Fitting an antibody to a phosphopantetheine-binding protein

The surface this antibody covers is mostly helical, a patch of leucine, isoleucine, valine and phenylalanine side chains with charged residues, mainly acidic, around it. It belongs to a phosphopantetheine-binding protein from Actinomycetes.

The target sequence: MSPAPADTIAELKTWLADRAPEIDDDTDLNDVLEDSLAFIELLVRVETLRGIPIDSALIDLENFRTLTRIRDNFFSVESERT

The starting antibody Fv: VH: QVQLQESGPGLVKPSETLSLTCTVSGGSISSEEYLWGWIRQPPGKGLEWIGSIYYKGYTFYNPSLKSRVTISVDTSKNQFSLKMNSMTAADTAVYYCARQNLQRVPGRIYSSYTYFDYWGQGTLVTVSS VL: QSALTQPPSVSGAPGQRVAISCTGSSANIGPRKYVHWYQQLPRTAPKLLIYGNSNRPSGVPDRFSGSQSGTSASLVITGLQPEDEADYFCQSTGNMVSPGVFGTGTKVTVL

This is the structural model for those sequences.
């Protein structure tokens, strides 16, 4: 069962709460995640919530800079990315 | 003990593509604890990180090189590879592959030391007409 | 972002103490911004010497020590030996997409 985009963002916020209790959807995650291990953990969680792999060509800082961008790029019904 | 070995041509013509492969032995490339990186060093100069790859295929690139670099992994061969397009004389360097450790900082859940703990011997790549 | 600044060279007599500085900014050295050090003997690959500011991997002599304060880090070699003649590079902590930058390198000469 794939969660709705809003439920997905709430799960990511819960996961991020330890680092940034005051995070919002437009917080620059590059200011919150300190290293590659944290980012890899984010990538794995996004893949898990999607139920399908992320296209490696889409793995870059701008597509993952904010929760809004993650939602729009990877969880939108309008996203037809490969 | 993990060992890394670079392979590929030592001479590349200007405007052509460099292709290198790193073979990992004594351990598996399929590990949640590591990234697999490429680093270069022009003769007599310092170290420049080119990029790294996670075994699931997630790639991380130096922004200054990203437009012409592709790193890939083949877990069935325990190898990862570098391709760099549009080579020029400024790209003449020793190219190293290295294991990038993602060791968790004691007492912190979301922090890691990230450092290169094992390196290949390096291979000199000369770009010359 | 910016390379970490190291002195180009330092020298000392056998048995002496030398220190190598690694200067950055708050973006790359500071709280939770760890520094690693590498030794590169002539014509060889770099070798990890210190990680996480002050930790020595197995096999690294205790005459090598590291520390961090403010936006700077330091590698100290006590009891300098002829085999310590090498290039030394620091490395900062990066961000979520990058492992960090290397320092400019320091050549240690044993007199």
């Amino acid at each position: 069962m794939s969660p709705a985009p809003a439920d997905t963002i709430a799960e990511l916020k819960t996961w991020l709460a330890d680092r940034a209790p005051e995070i919002d959807d437009d917080t620059d995650l590059n200011d919150v995640l300190e290293d590659s291990l944290a980012f890899i953990e984010l990538l794995v969680r996004v893949e898990t919530l999607r139920g399908i792999p992320i296209d490696s060509a889409l793995i870059d800082l701008e597509n993952f800079r904010t929760l809004t961008r993650i939602r729009d790029n990877f969880f939108s019904v309008e996203s037809e990315r490969t | 003990q993990v060992q890394l070995q670079e392979s590929g041509p030592g001479l590349v013509k200007p405007s052509e593509t460099l292709s290198l492969t790193c073979t990992v032995s004594g351990g598996s490339i399929s590990s949640e604890e590591y990234l697999w990186g490429w680093i270069r060093q022009p003769p007599g100069k310092g170290l420049e990180w080119i990029g790294s790859i996670y075994y699931k295929g997630y790639t991380f690139y130096n922004p200054s090189l990203k437009s012409r670099v592709t790193i890939s992994v083949d877990t069935s061969k325990n190898q990862f590879s570098l391709k760099m397009n549009s080579m020029t004389a400024a790209d003449t360097a020793v190219y190293y592959c290295a294991r990038q450790n993602l060791q968790r900082v004691p007492g912190r859940i979301y922090s890691s030391y990230t450092y290169f703990d094992y390196w290949g011997q390096g291979t000199l790549v000369t770009v010359s007409s | 972002q910016s390379a970490l600044t190291q002195p180009p060279s330092v020298s000392g007599a056998p048995g002496q103490r030398v220190a190598i500085s690694c200067t950055g900014s708050s973006a790359n050295i500071g709280p939770r911004k760890y520094v690693h050090w590498y030794q590169q003997l002539p014509r060889t690959a770099p070798k990890l010497l210190i990680y996480g500011n002050s930790n020595r991997p197995s096999g690294v002599p205790d005459r090598f020590s590291g520390s961090q304060s403010g936006t700077s880090a330091s590698l100290v070699i006590t009891g300098l030996q002829p085999e310590d003649e090498a290039d030394y590079f620091c490395q900062s902590t990066g961000n979520m997409v990058s492992p960090g930058v290397f320092g400019t390198g320091t050549k240690v000469t044993v007199l």

Every structure and binding effect here is a computed prediction, not a laboratory result. Antibody residues are marked HC for heavy chain or LC for light chain and numbered sequentially along each chain. Unmarked residues belong to the target. Each design modifies the running best, initially the starting antibody, and is compared with it.

What happens with HC Y58F and HC S112D? The tyrosine, in CDR-H2, lies against L43, V44, E47 and I59 and hydrogen-bonds to E47. The serine, in CDR-H3, hydrogen-bonds to D35 and touches L37. Predicted affinity falls sharply, and no reliable pose emerges. An aspartate may repel D35, and phenylalanine lacks the hydroxyl for E47, but these effects cannot be separated.

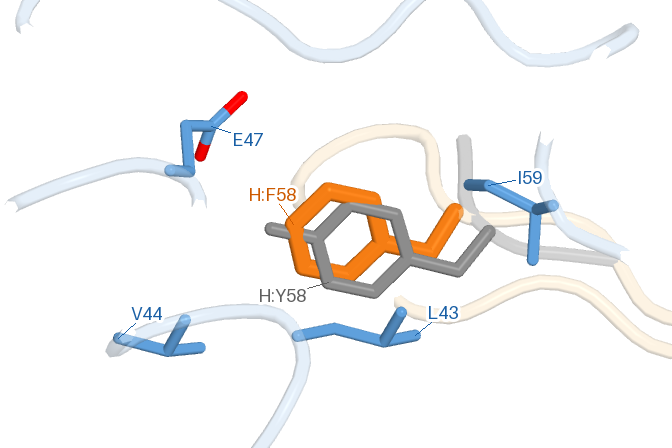
HC Y58F beside L43, V44, E47 and I59, with the old side chain gray, the new one orange and target residues blue. Here and below, any dashes link polar atoms that lie close in one sampled model; the description keeps to bonds found in a majority of the models.

How does HC S111T fare with LC N95L and LC S98D in CDR-L3? HC S111 grazes E34 and D35, LC N95 rests on N30, and LC S98 skims S36. The design underperforms in silico. The leucine keeps N30 and the aspartate brushes L61. Elsewhere, contacts shift: HC R104 gains a salt bridge to D35, while HC S112 loses its backbone hydrogen bond there and HC L35 leaves I40. The losses may outweigh the gains.

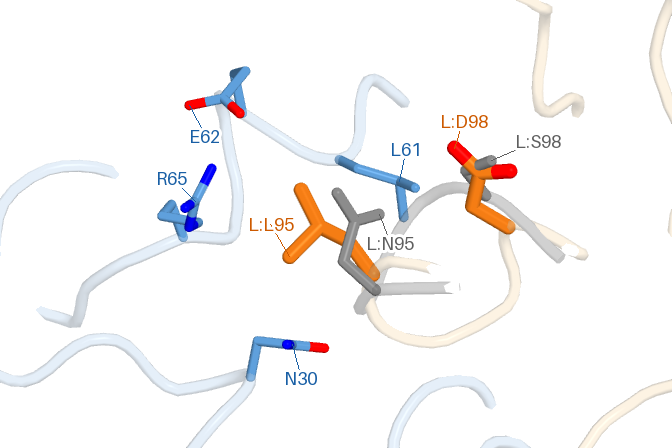
LC N95L and LC S98D near N30, L61, E62 and R65, with the old binder laid onto the new pose.

What about HC I109P with LC S98T? The CDR-H3 isoleucine has no lasting target contact, and the serine only skims S36. Predicted affinity rises, making this the running best. Neither new residue steadily touches the target, so contacts do not explain the gain, though proline might stiffen its loop.

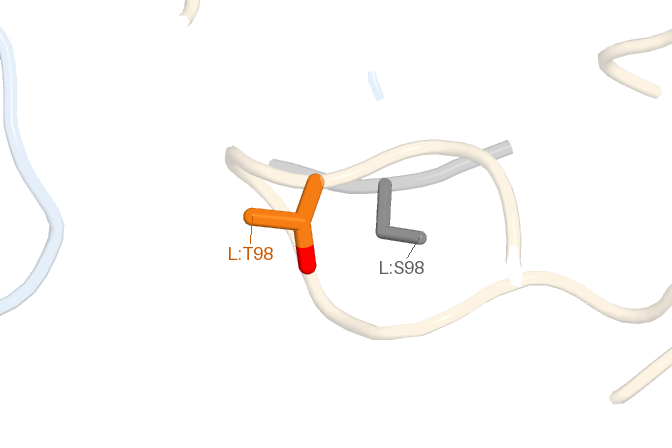
LC S98T, with no target residue close enough to draw.

What do HC G57L and HC F60R do in CDR-H2? The glycine makes a backbone hydrogen bond to S56, and the phenylalanine sits against F39, I40, L43 and I59. The pair underperforms badly in silico, with no dependable pose. Burying a charge among those hydrophobic residues is probably costly, and leucine may also strain a backbone suited to glycine.

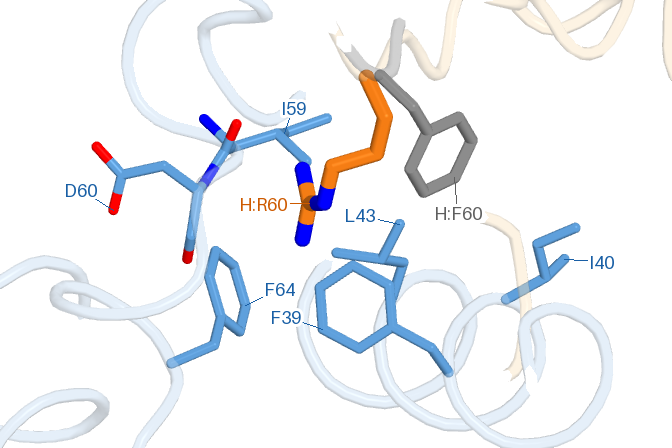
HC F60R laid onto the earlier pose, near F39, I40, L43 and I59.

And if HC F60Q accompanies HC L35Y? The phenylalanine covers that same patch, while the CDR-H1 leucine touches I40. Predicted affinity falls steeply, leaving the pose uncertain. Polar glutamine likely replaces the ring poorly, although the bulkier tyrosine could contribute too.

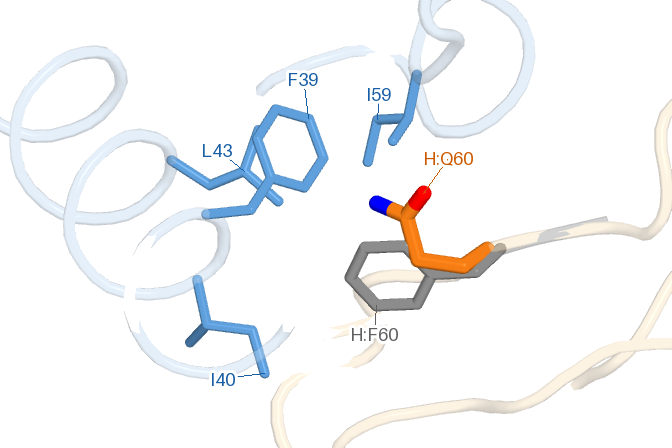
HC F60Q laid onto the earlier pose, near F39, I40, L43 and I59.

What does HC Y54I do alone? This CDR-H2 tyrosine leans on I40. The design underperforms in silico. The antibody adopts a different pose, with isoleucine touching L37, which suggests that a shorter, branched side chain cannot hold the ring's place.

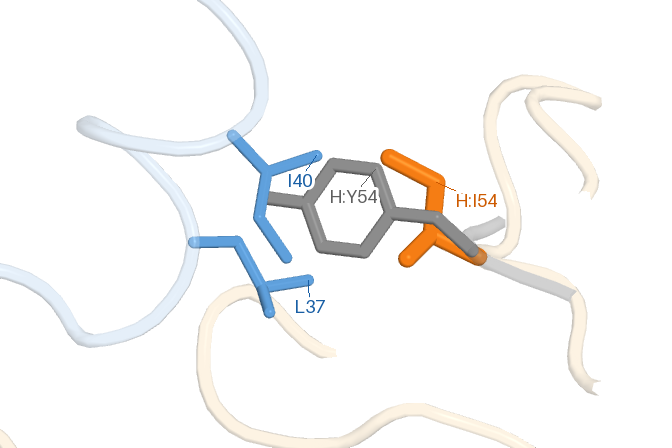
HC Y54I near L37 and I40, with the old binder laid onto the new pose.

How does CDR-L3 respond to LC M96S? The methionine nestles among L29, N30, L33, F39, L61 and F64, with a backbone hydrogen bond to N30. There is a large fall in predicted affinity and no trustworthy pose. Serine is probably too small and polar for this largely hydrophobic pocket.

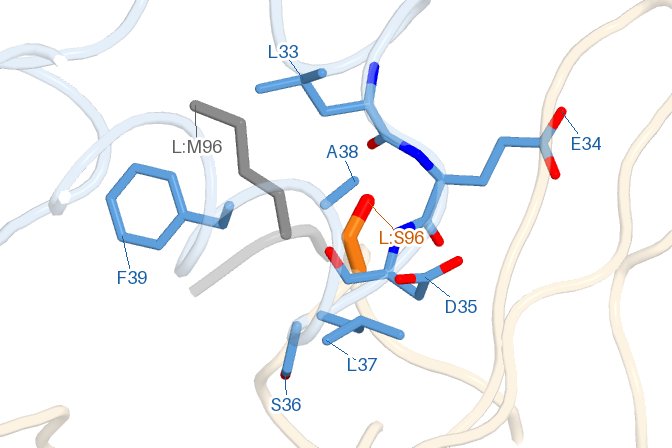
LC M96S laid onto the earlier pose, beside the target stretch from L33 to F39.

What follows from HC Y58S and HC T59S? The tyrosine spans L43, V44, E47 and I59, and the threonine touches S56. Predicted affinity falls. In a changed pose, HC S58 still hydrogen-bonds to E47 but loses the packing, and HC S59 makes no steady contact. The hydrogen bond alone seems insufficient.

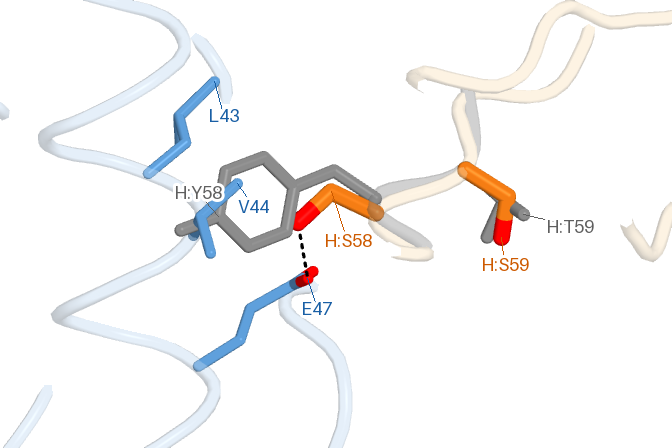
HC Y58S and HC T59S near L43, V44 and E47, with the old binder laid onto the new pose.

What comes of HC F60I with LC N95I? The phenylalanine meets F39, I40, L43 and I59, while the asparagine now only grazes N30 and L61. This design underperforms by a wide margin in silico, without a convincing pose. Losing the ring is a plausible cause, but the LC mutation may share the blame.

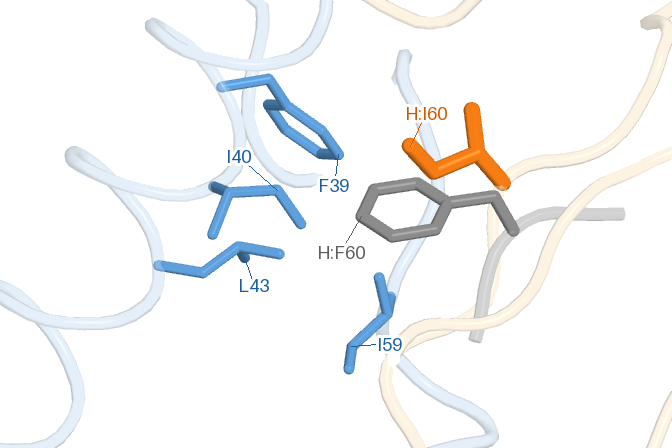
HC F60I beside F39, I40, L43 and I59.

What does LC V97M change? This CDR-L3 valine touches F39 and L61. The design outperforms in silico and becomes the running best. Methionine keeps those partners and extends to I59 and D60, so its longer, flexible chain probably fills the space better. Among other shifts, HC Y58 and HC L102 pick up I40, while HC K66 loses a salt bridge to D60.

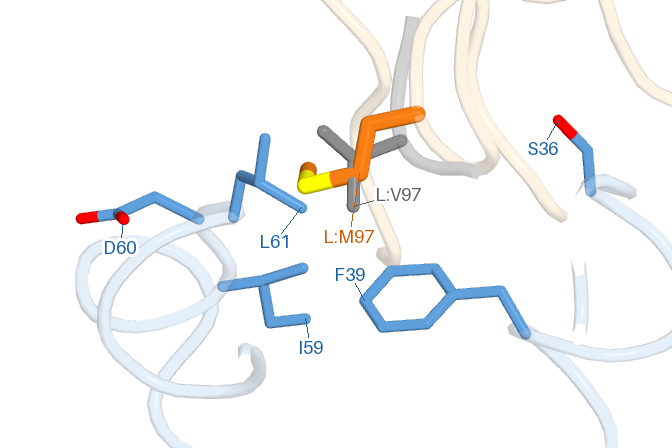
LC V97M beside S36, F39, I59, D60 and L61.

How does HC F60I do by itself? The ring now contacts S36, F39 and I40. Predicted affinity falls. Isoleucine retains only F39, and HC L102 also slips off I40. Hydrophobicity is apparently not enough here without the breadth of a ring.

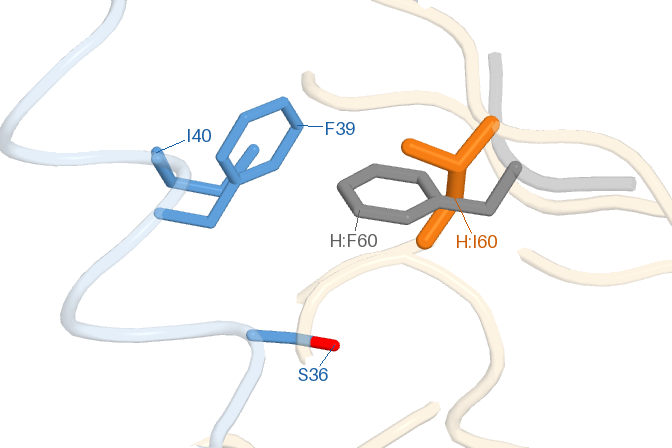
HC F60I beside S36, F39 and I40.

What about a larger ring, HC Y58W? The tyrosine covers I40, L43, V44, E47 and I59 and hydrogen-bonds to E47. The mutation underperforms in silico. Tryptophan keeps most of the packing but gives up I40 and the hydrogen bond. A new salt bridge from HC K56 to E47 seemingly does not compensate.

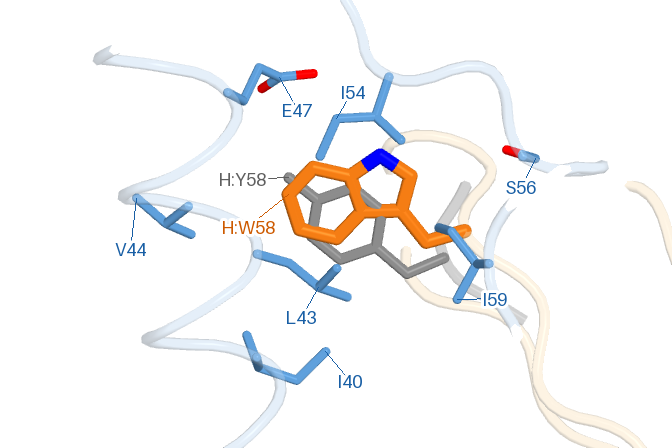
HC Y58W among I40, L43, V44, E47 and I59.

Where does HC Y54S lead? The tyrosine still rests on I40. Predicted affinity falls a long way. Serine finds no stable contact, and HC L102 loses I40 as well. Together with the isoleucine result, this suggests the position needs a large side chain to reach I40.

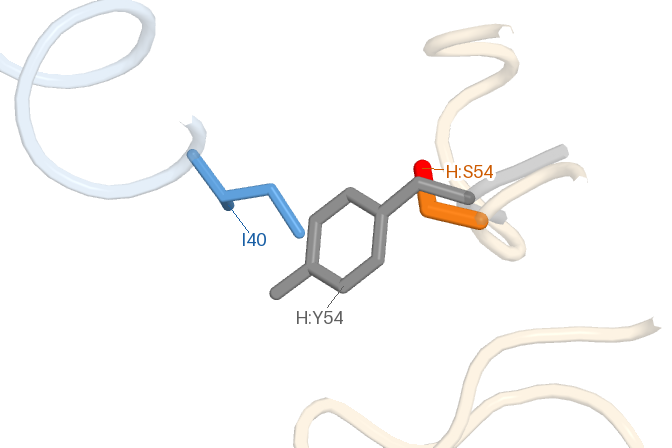
HC Y54S beside I40.

What is the effect of LC M96I? Methionine currently touches L29, N30, L33, D35, F39 and L61, with backbone hydrogen bonds to N30 and S36. Predicted affinity is about unchanged, and the running best keeps methionine. Isoleucine preserves those bonds and the packing on L33, D35, F39 and L61, probably supplying the hydrophobic bulk that serine lacks.

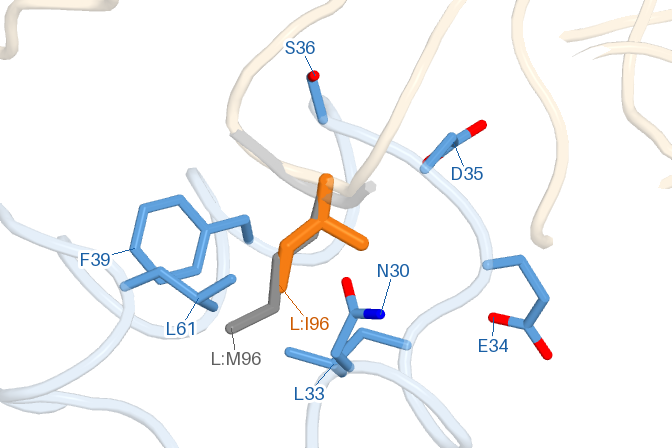
LC M96I beside N30, L33, D35, S36, F39 and L61.

What if HC Y58W and LC M96I join HC P106G? The tyrosine and methionine occupy the sites just described, and the CDR-H3 proline has no steady target contact. The combination outperforms in silico, and all three mutations enter the running best. Tryptophan lies on L43, V44 and I59, while isoleucine fills its pocket and also touches E34. Salt bridges form from HC K56 to E47 and from framework residue HC K66 to D60, though HC R104 loses its bridge to E41. Neither HC Y58W nor LC M96I helps alone, so glycine may let CDR-H3 adjust to them, but its own effect is untested.

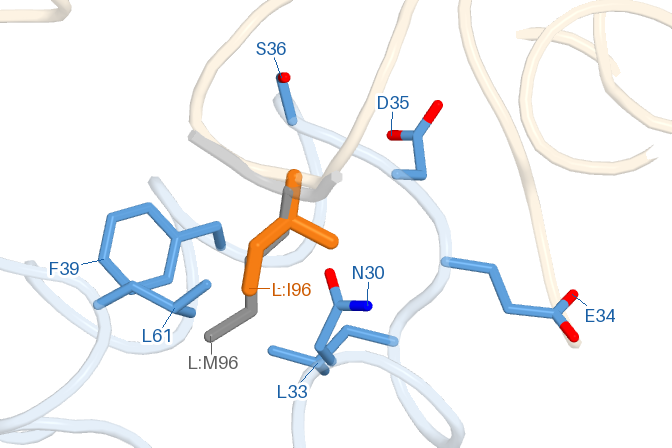
LC M96I in the combined design, beside N30, L33, E34, D35, F39 and L61.

How do HC Y110K and LC R32Q fare? The CDR-H3 tyrosine touches L37 and A38, hydrogen-bonds to E41 and makes a backbone hydrogen bond to R19. The CDR-L1 arginine pairs with E34 but sits near the like charge of R19. Predicted affinity falls. Both replacements merely brush E34, and HC R108 and HC P109 let go of D18 and R19, respectively. These losses likely outweigh the restored bridge from HC R104 to E41.

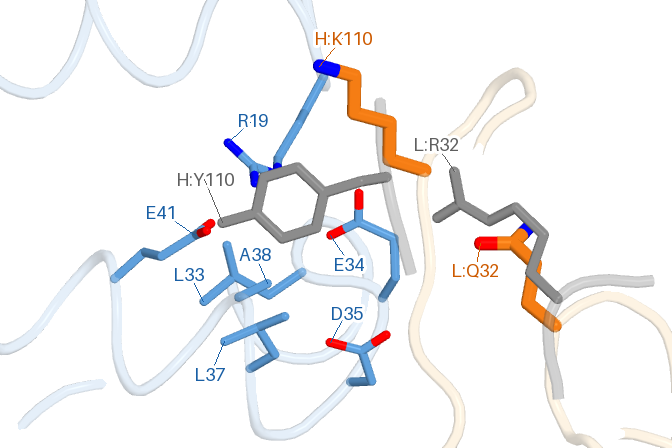
HC Y110K and LC R32Q near R19, E34, L37, A38 and E41.

What happens with HC Y54P and HC P109N? The tyrosine contacts I40, and the proline now lies against R19. The design underperforms heavily in silico, and its pose is unresolved. Removing the tyrosine again is a likely cause, though both mutations could also reshape their loops.

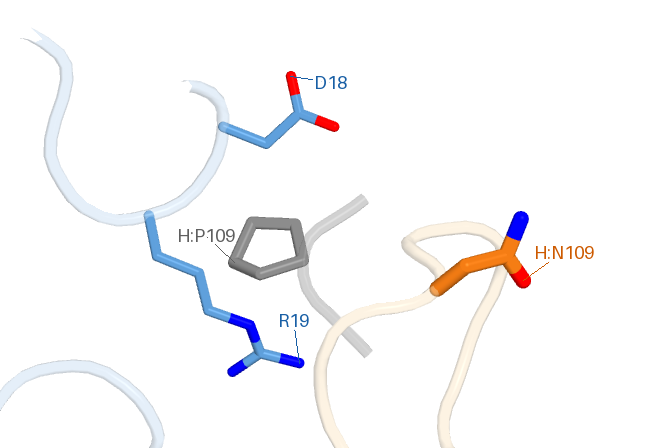
HC P109N laid onto the earlier pose, near D18 and R19.

And HC W58Q? The tryptophan covers L43, V44 and I59. Predicted affinity falls sharply, with no reliable pose. A flexible, polar glutamine presumably cannot replace a broad ring on this hydrophobic surface.

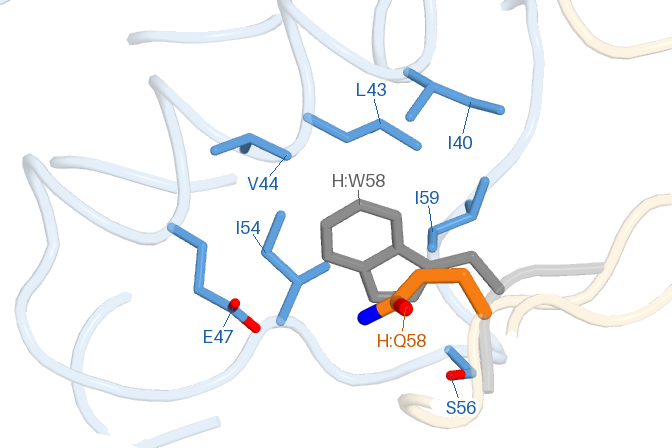
HC W58Q laid onto the earlier pose, near L43, V44, E47 and I59.

The best design overall carries HC Y58W, HC P106G, HC I109P, LC M96I, LC V97M and LC S98T. It far outperforms the starting antibody in silico, with a confidently predicted interface.

Its sequence: VH: QVQLQESGPGLVKPSETLSLTCTVSGGSISSEEYLWGWIRQPPGKGLEWIGSIYYKGWTFYNPSLKSRVTISVDTSKNQFSLKMNSMTAADTAVYYCARQNLQRVGGRPYSSYTYFDYWGQGTLVTVSS VL: QSALTQPPSVSGAPGQRVAISCTGSSANIGPRKYVHWYQQLPRTAPKLLIYGNSNRPSGVPDRFSGSQSGTSASLVITGLQPEDEADYFCQSTGNIMTPGVFGTGTKVTVL

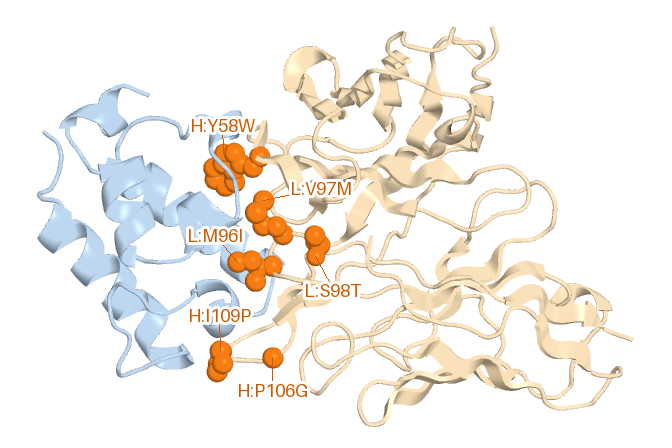
The final complex, with the target pale blue, the binder pale orange and side chains that differ from the start as orange spheres.

Against this target, the predictions favor aromatic CDR-H2 residues over the hydrophobic helix face: HC Y54 on I40, HC F60 on F39 and I40, and a ring at HC position 58 on L43, V44 and I59. Tyrosine serves there, and tryptophan comes out ahead only in combination. In CDR-L3, they favor methionine or isoleucine at LC position 96, among L33, F39 and L61, and the long reach of LC M97 toward I59 and D60.

Around that core, the favored design keeps polar partners: HC S112 for D35, HC Y110 for R19 and E41, and positive side chains facing D18, E34, E47 and D60. The predictions argue against small or strongly polar replacements in the core and, less certainly because the mutations come in pairs, against burying a charge there or placing an acid beside D35.